Substitutions in a minibinder against Shewanella algae single-stranded DNA-binding protein

Target sequence: MEMVKIELQAPECNMQSRTFPAKDDKPAVTRHFQIGWMWNGSRFPVQVQIPLEDGQPPYAPGDYSIHVSNFRANRFQKIELDPFKLILVPYADKQSKQ

Starting binder sequence: NNENYEVISPKDQRTLLRMYRRIQRAAERGDLRRYERLARKAARYLRRNPKAAKSLEAKQLRDLVKYFYKLLKASQ

This is the structural model for those sequences.
């Protein structure tokens, strides 16, 4: 069974920033992220943005999986991922059975 | 990091996204000739639109073109 793989390649994956302008009563916000490649079973990967929290160091180049805690049910009891908080863990080729 | 991207119009955003999707699809079909033509078209657009070239959408397009070209060549 294949897992989703997130690939981060230097130097493309270097941390990026985007500033969203002030709106209404809210101040401008700068968000940090990395650009990576998601392999989800297709012949070609899909480009993705991995959001980083303030003060979070960027992930090193390499291969990653998505942590199980990123999956949740929305208010209609449908499975979804949070697009603004994504936790990556090292990609495991092999797993121990317990 | 040392990059802040230009914010571009919704029209320019849609144009870059359309180029992205067309290049992506050409690569997925293995159509190298169409891929290269679309990649050249995208490069010309960015030369003619320097503000658009400084956008996040343009970086993603350039990264796609570079990586998918490698993948296409490796599959020959």
């Amino acid at each position: 069974m294949e897992m989703v793989k997130i690939e981060l390649q230097a130097p493309e994956c270097n941390m990026q920033s985007r500033t969203f302008p002030a709106k209404d009563d809210k101040p401008a916000v700068t968000r940090h992220f990395q650009i990576g490649w998601m392999w989800n079973g297709s012949r070609f990967p899909v480009q993705v943005q991995i959001p980083l929290e303030d003060g979070q160091p960027p992930y090193a180049p390499g291969d990653y999986s998505i942590h199980v805690s990123n999956f949740r049910a929305n208010r209609f009891q449908k499975i979804e991922l949070d697009p603004f908080k994504l936790i990556l863990v090292p990609y495991a080729d092999k797993q121990s059975k317990q | 990091n040392n990059e802040n991207y230009e914010v571009i119009s919704p029209k320019d955003q849609r144009t870059l996204l359309r180029m992205y999707r067309r290049i992506q699809r050409a690569a997925e079909r293995g159509d190298l000739r169409r891929y290269e033509r679309l990649a050249r078209k995208a490069a010309r657009y960015l030369r003619r639109n320097p503000k658009a070239a400084k956008s996040l959408e343009a970086k993603q397009l350039r990264d796609l073109v570079k990586y998918f070209y490698k993948l296409l060549k490796a599959s020959q």

Every structure and outcome here comes from a prediction model, and none has been measured experimentally.

1. The first variant combines Tyr20Val and Asp63Leu. Tyr20, in the binder's first helix, hydrogen bonds to target Gln47, while Asp63, in its fourth helix, lies against target Glu12. Predicted affinity increases, and this becomes the parent sequence. Val20 makes no lasting contact, but Leu63 rests on target Glu12 and Ile35, and binder Gln24 gains a hydrogen bond to the backbone of target Pro45. Replacing a repulsion between acids with nonpolar contact probably helps, though the substitutions are not tested separately.

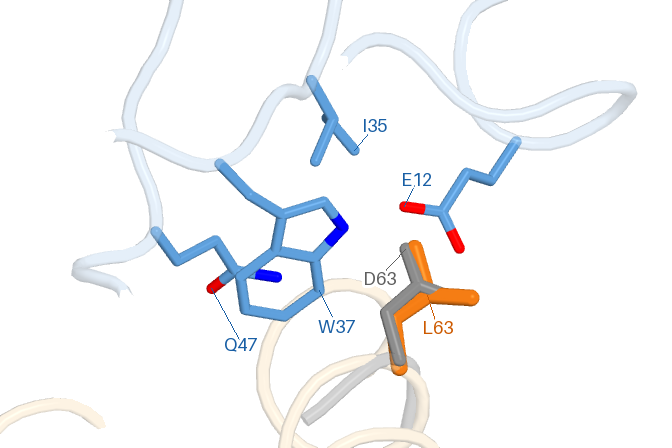
Asp63Leu with target Glu12, Ile35, Trp37 and Gln47; old side chains are gray, new ones orange and target residues blue. These views use one predicted model apiece and draw its polar contacts as dashes; the description keeps to bonds found in a majority of the models.

2. Glu28Asp is paired with Glu57Arg. Glu28, in the first helix, touches target Phe44 and bonds through its backbone to Arg43; Glu57, in the fourth, forms a salt bridge with target Arg18. Predicted binding is sharply reduced, and no reliable complex emerges. The charge reversal is the likelier cause, since it would set arginine against arginine.

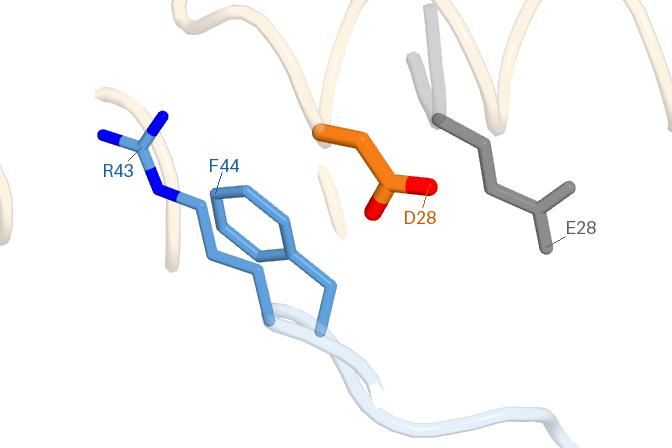
Glu28Asp with target Arg43 and Phe44.

3. Asn4Lys and Leu63Glu alter a binder strand residue that hydrogen bonds to target Thr19 and the leucine lying on target Glu12 and Ile35. The pair is predicted to be very damaging. Lys4 has no stable partner, and Glu63 gives up Ile35 while returning a negative charge to the vicinity of Glu12. Either could contribute.

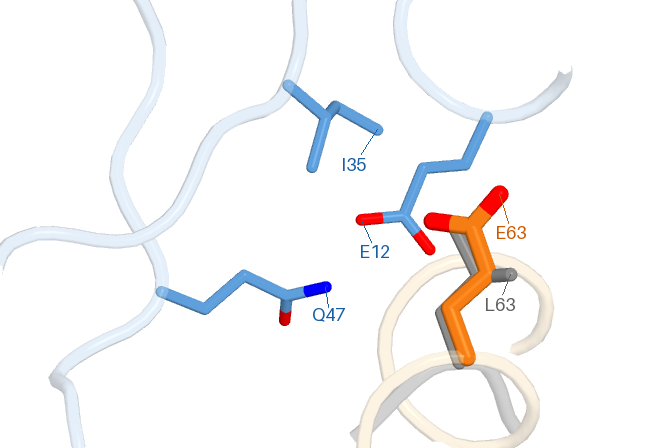
Leu63Glu with target Glu12, Ile35 and Gln47.

4. Next come Glu6Phe, at a strand position that only grazes target Arg18 and Thr19, and Glu57Tyr, at the salt bridge to Arg18. Predicted affinity decreases steeply, and the binder's placement becomes uncertain. Both acids near Arg18 are now neutral aromatics, so lost charge attraction is a plausible explanation.

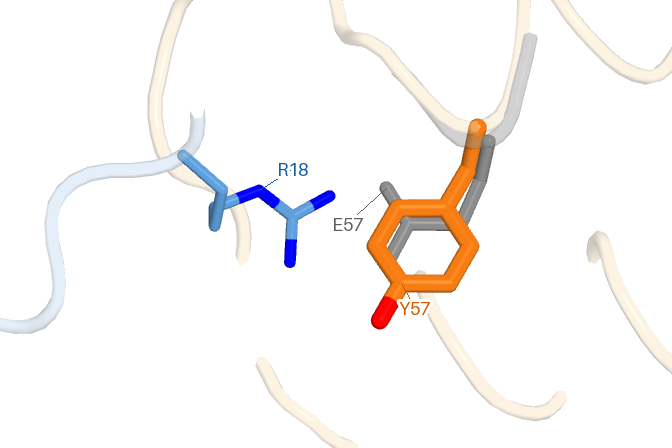
Glu57Tyr, overlaid on the parent's pose, with target Arg18.

5. Tyr67Asp and Leu71His both fall in the fourth helix. Tyr67 hydrogen bonds to target Glu7 and Gln9 and lies against Trp37, Trp39 and Pro45; Leu71 touches target Trp39, Phe44 and Pro45. The variant is predicted to impair binding severely and has no dependable docked structure. Polar replacements probably suit this hydrophobic patch poorly, and Asp67 would also bring negative charge toward Glu7.

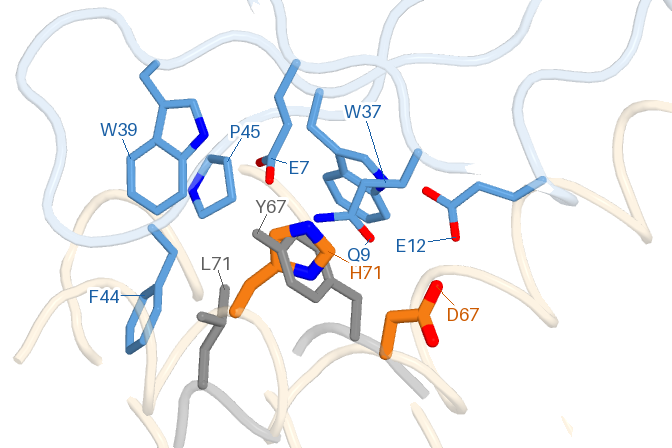
Tyr67Asp and Leu71His with target Glu7, Gln9, Trp37, Trp39, Phe44 and Pro45.

6. This variant carries Glu3Ala and Phe68Glu. Glu3, in the binder's opening loop, pairs backbone to backbone with target Ser17, and Phe68 sits against target Trp37, Phe44 and Pro45. Predicted binding is greatly reduced, with no trustworthy pose. Alanine can still make a backbone bond, so suspicion falls on the charge introduced among the nonpolar rings.

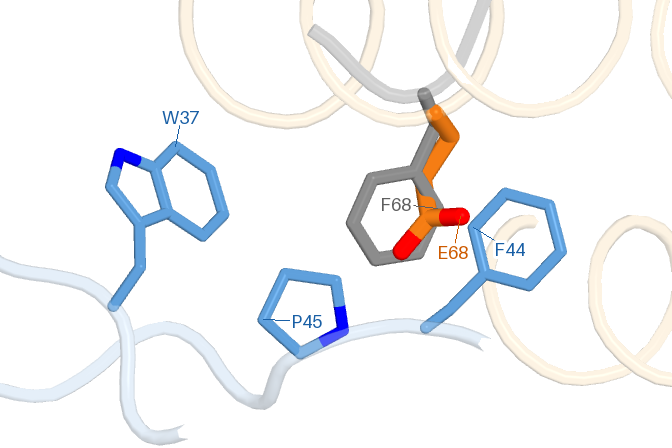
Phe68Glu, overlaid on the parent's pose, with target Trp37, Phe44 and Pro45.

7. Glu28Asp returns, now with Gln60Met. Glu28 contacts target Arg43 and Phe44; Gln60, in the fourth helix, touches target Ile35 and hydrogen bonds to Gln47 and Gln49. The combination is predicted to be advantageous and becomes the parent sequence. Asp28 hydrogen bonds to the Phe44 backbone. Met60 keeps a backbone bond to Gln47 and lies across Ile35, Gln47 and Gln49, suggesting that a flexible nonpolar chain can replace the side-chain hydrogen bonds. The result also points to Glu57Arg as the problem in variant 2.

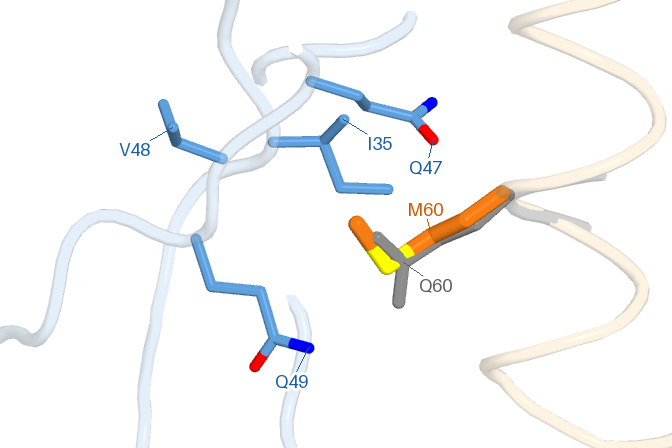
Gln60Met with target Ile35, Gln47, Val48 and Gln49.

8. Gln24Met, Glu57Tyr and Tyr67Phe are made together. Gln24 hydrogen bonds to the backbone of target Pro45, Glu57 pairs with target Arg18, and Tyr67 bonds to target Glu7 and Gln9. The set is predicted to diminish binding strongly, and the complex cannot be modelled with confidence. Each substitution removes a polar group used at the interface, so the blame cannot be divided.

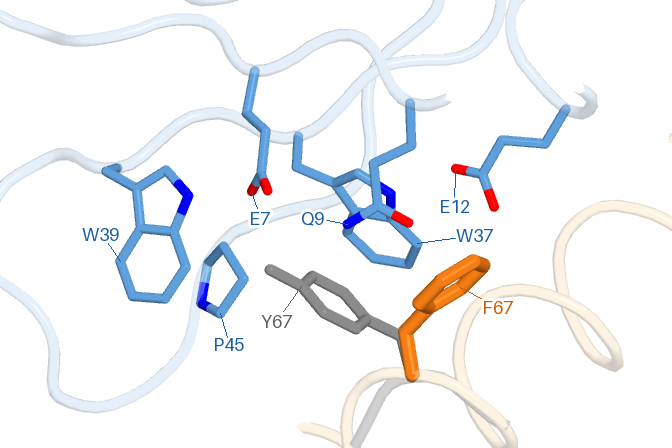
Tyr67Phe, overlaid on the parent's pose, with target Glu7, Gln9, Trp37, Trp39 and Pro45.

9. Glu6Ile accompanies Leu63Val. Glu6 only brushes target Arg18 and Thr19, whereas Leu63 rests on target Glu12 and Ile35. A large decrease in predicted affinity follows. Ile6 remains peripheral, Val63 touches Glu12 and Trp37 but misses Ile35, and binder Tyr67 loses contact with target Trp39. Valine may be too short here, and its branching is less suited to a helix, although losing the acid near Arg18 could also matter.

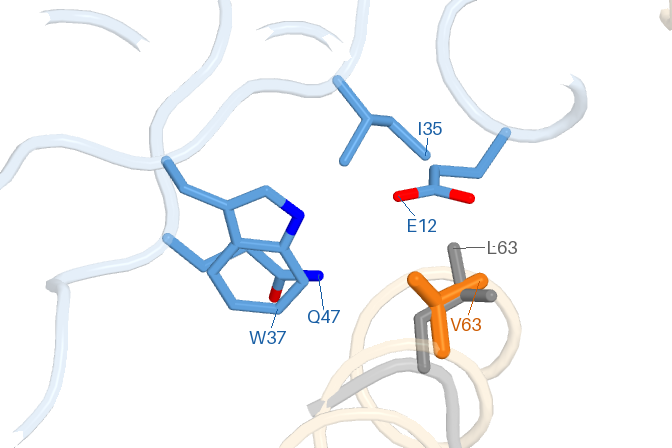
Leu63Val with target Glu12, Ile35, Trp37 and Gln47.

10. The substitutions are Asn1Val, Val7Ala and Tyr67Phe. Asn1 has no regular partner, Val7 lies in a loop against target Arg18 and Phe20, and Tyr67 links target Glu7 and Gln9 to the tryptophan patch. Together they are predicted to be highly damaging. Val1 makes only glancing contact, and Ala7 leaves Arg18 but gains a backbone bond to target Thr19. Phe67 retains only Trp37 and Pro45. The missing hydroxyl explains its lost hydrogen bonds and may account for part of the decline.

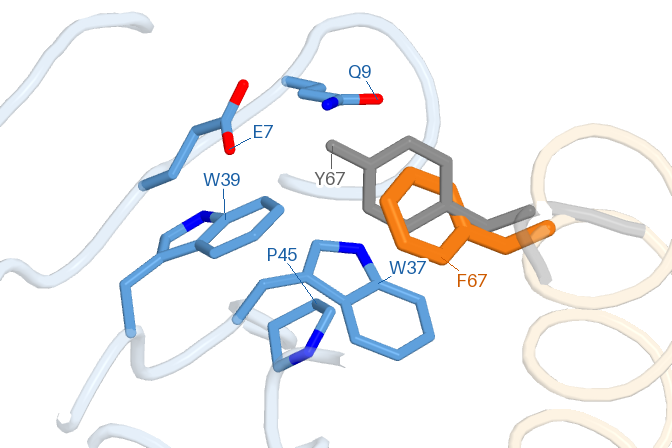
Tyr67Phe with target Glu7, Gln9, Trp37, Trp39 and Pro45.

11. Leu56Tyr, Met60Ser and Tyr67Phe run along the fourth helix. Leu56 touches target Arg18 and Phe33, Met60 covers target Ile35, Gln47 and Gln49, and Tyr67 bonds to target Glu7 and Gln9. Predicted binding is much reduced, and no convincing arrangement is found. Tyr56 may crowd its site and Ser60 may leave a gap, but the repeated Tyr67Phe confounds both readings.

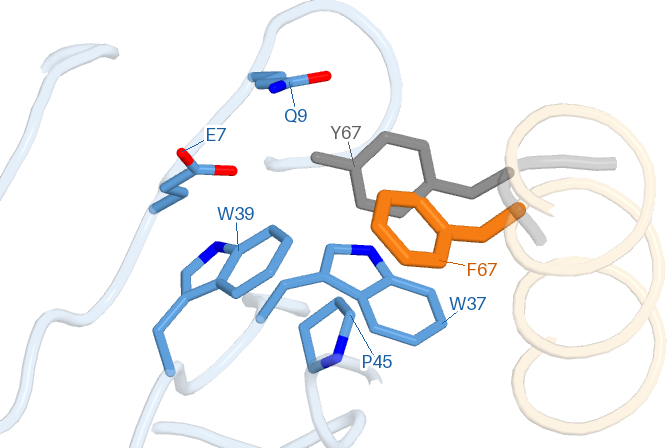
Tyr67Phe with target Glu7, Gln9, Trp37, Trp39 and Pro45.

12. Glu57Lys and Met60Phe change the partner of target Arg18 and the residue spanning target Ile35, Gln47 and Gln49. The variant is predicted to impair binding heavily, leaving the pose in doubt. As in variant 2, a positive charge would face Arg18, and a rigid ring at position 60 may fit less readily than methionine.

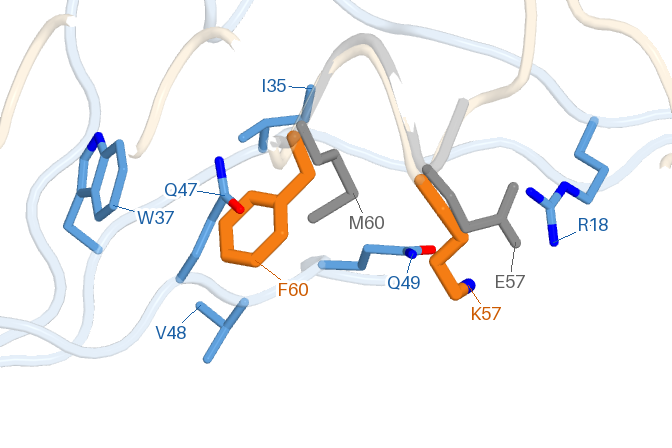
Met60Phe and Glu57Lys, overlaid on the parent's pose, with target Arg18, Ile35, Gln47 and Gln49.

13. Asp28Ala and Leu56Ala shorten the side chain bonded to the backbone of target Phe44 and the one resting on target Arg18 and Phe33. Predicted affinity decreases markedly, without a well-defined complex. Alanine can supply neither that side-chain bond nor leucine's nonpolar bulk, and either loss might be responsible.

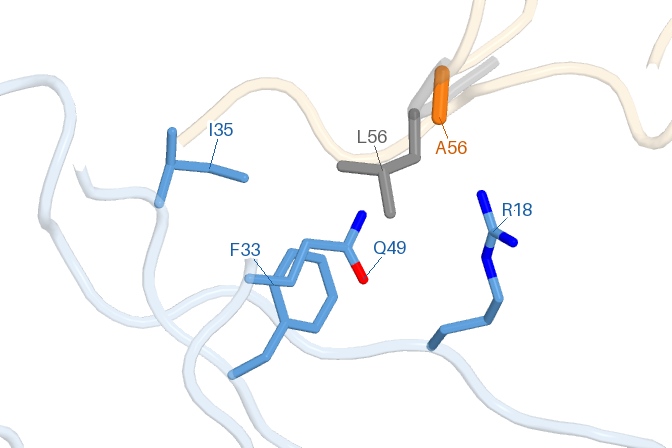
Leu56Ala with target Arg18, Phe33, Ile35 and Gln49.

14. Asn2Leu, Glu3Gln and Ser75Gln lie at the ends of the binder. Asn2 skims target Asn14, Met15 and Gln16, Glu3 pairs with the backbone of target Ser17, and Ser75 makes no persistent contact. The variant is predicted to boost binding and becomes the parent sequence. Leu2 settles on Met15 and Gln16, Gln3 preserves the backbone pairing, and Gln75 reaches target Arg43 with a hydrogen bond while touching Phe44. Binder Asn4 also gains a bond to Ser17. Extending the interface at both edges probably explains the gain, though no substitution is isolated.

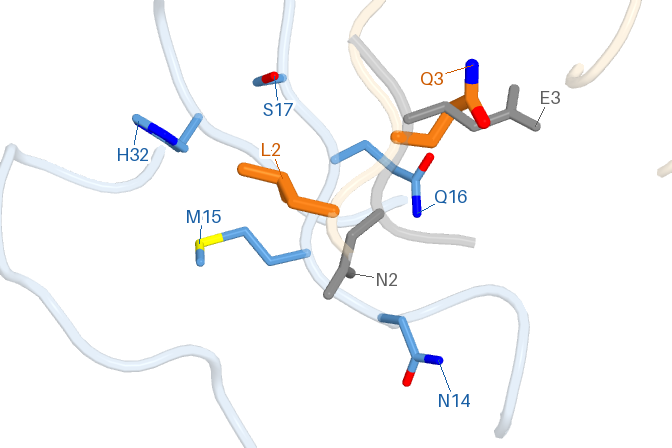
Asn2Leu and Glu3Gln with target Asn14, Met15, Gln16, Ser17 and His32.

15. Val20Tyr is combined with Tyr67Arg. Val20 has no consistent target contact, while Tyr67 engages target Glu7, Gln9, Trp37, Trp39 and Pro45. Predicted binding is reduced. Arg67 forms a salt bridge with Glu7 but otherwise keeps only Trp37. Tyr20 recovers its bond to target Gln47, yet binder Gln24 and Asp28 lose their bonds to the target backbone, and Met60 leaves target Ile35. The bulkier Tyr20 may be displacing nearby contacts.

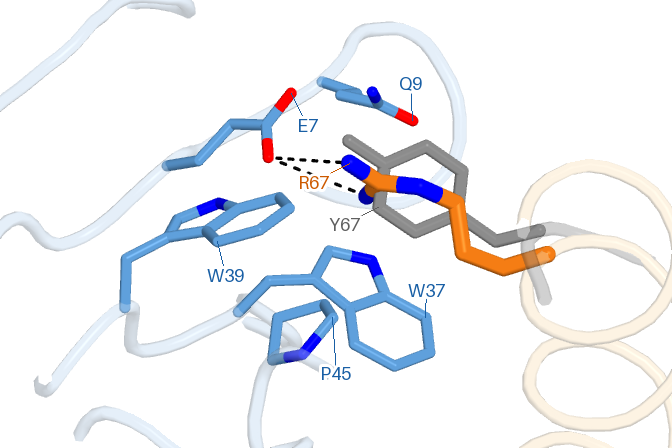
Tyr67Arg with target Glu7, Gln9, Trp37, Trp39 and Pro45.

16. Tyr67Arg is now paired with Asp28Glu, changing the tyrosine beside target Glu7 and Gln9 and the aspartate bonded to the backbone of target Phe44. This is predicted to diminish binding. Arg67 again contacts Glu7 and Trp37, while Glu28 resumes its original contacts with Arg43 and Phe44. The shorter acid may fit better, but the narrower contacts of Arg67 could contribute too.

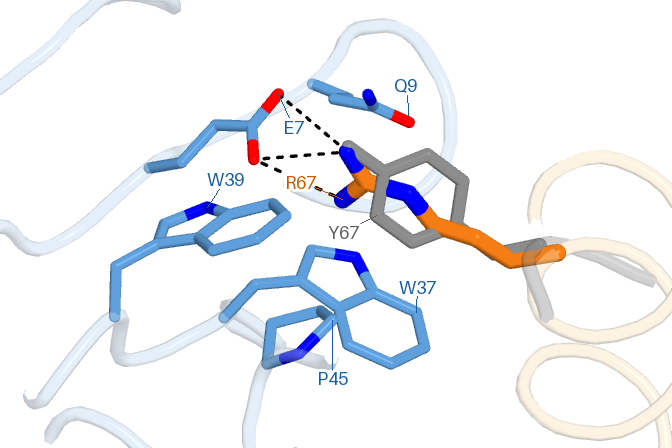
Tyr67Arg with target Glu7, Gln9, Trp37, Trp39 and Pro45.

17. Gln3Gly and Met60Trp affect the backbone pairing with target Ser17 and the contact with target Ile35, Gln47 and Gln49. They are predicted to be severely damaging. Trp60 finds new partners in target Gln16 and Phe33, but Gly3 disengages, binder Asn4 loses its bonds to Ser17 and Thr19, and binder Tyr5 no longer rests on Gln16. Glycine's flexibility may loosen this segment, or the large indole may push it aside.

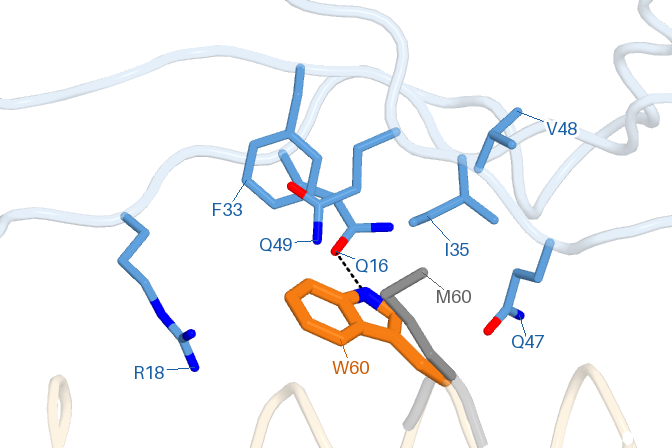
Met60Trp with target Gln16, Phe33, Ile35, Gln47 and Gln49.

18. Tyr35His, at a position in the binder's second helix with no sustained target contact, joins Tyr67Arg, at the tyrosine between target Glu7 and the tryptophans. Predicted binding is essentially unchanged, and the parent sequence is retained. His35 stays clear of the target, Arg67 pairs with Glu7 and touches Trp37, and Asp28 loses its bond to target Phe44. The salt bridge may offset the lost tyrosine contacts. That would implicate the accompanying substitutions in variants 15 and 16, unless His35 helps in a way the contacts do not show.

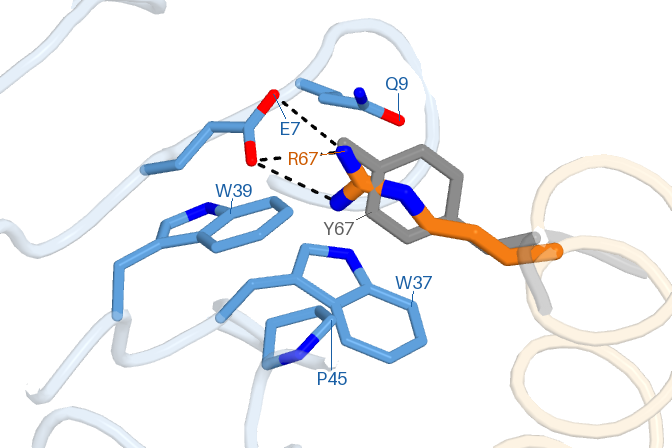
Tyr67Arg with target Glu7, Gln9, Trp37, Trp39 and Pro45.

The best design is variant 14, which carries Asn2Leu, Glu3Gln, Tyr20Val, Glu28Asp, Gln60Met, Asp63Leu and Ser75Gln. Its interface is confidently modelled, and its predicted binding is greatly improved over the start.

Final binder sequence: NLQNYEVISPKDQRTLLRMVRRIQRAADRGDLRRYERLARKAARYLRRNPKAAKSLEAKMLRLLVKYFYKLLKAQQ

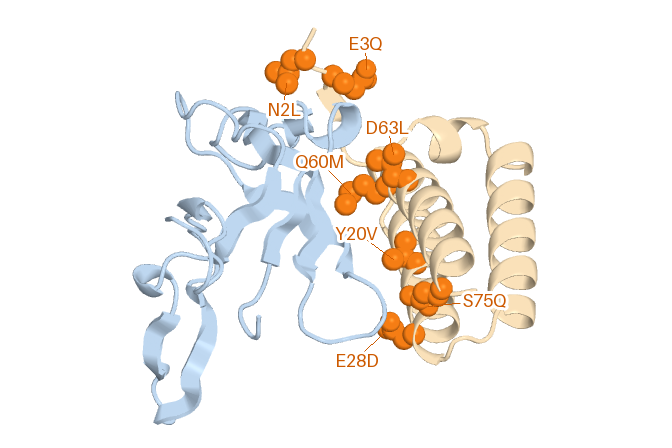
The final complex, with the target pale blue, the binder pale orange and side chains differing from the start as orange spheres.

Because substitutions were always made in combination, preferences at single positions are inferences. The predictions favor a binder whose fourth helix covers target Trp37, Trp39, Phe44 and Pro45 with hydrophobic side chains, here Leu64, Tyr67, Phe68, Leu71 and Leu72. Position 67 appears also to need a polar tip for target Glu7: tyrosine serves and arginine can be tolerated, whereas phenylalanine and aspartate occur only in much poorer variants. Toward target Phe33 and Ile35, medium-sized nonpolar residues are preferred, namely Leu56, Met60 and Leu63, with Glu57 supplying an acid for target Arg18.

At the edges, the predictions favor an N-terminal segment paired with target Ser17 and Thr19, Leu2 against target Met15, and Gln24, Asp28 and Gln75 offering hydrogen bonds along target Arg43 to Pro45. They argue against acids near target Glu12 or the aromatic patch, positive charge facing Arg18, glycine at binder position 3, and either small or aromatic residues at binder positions 56 and 60.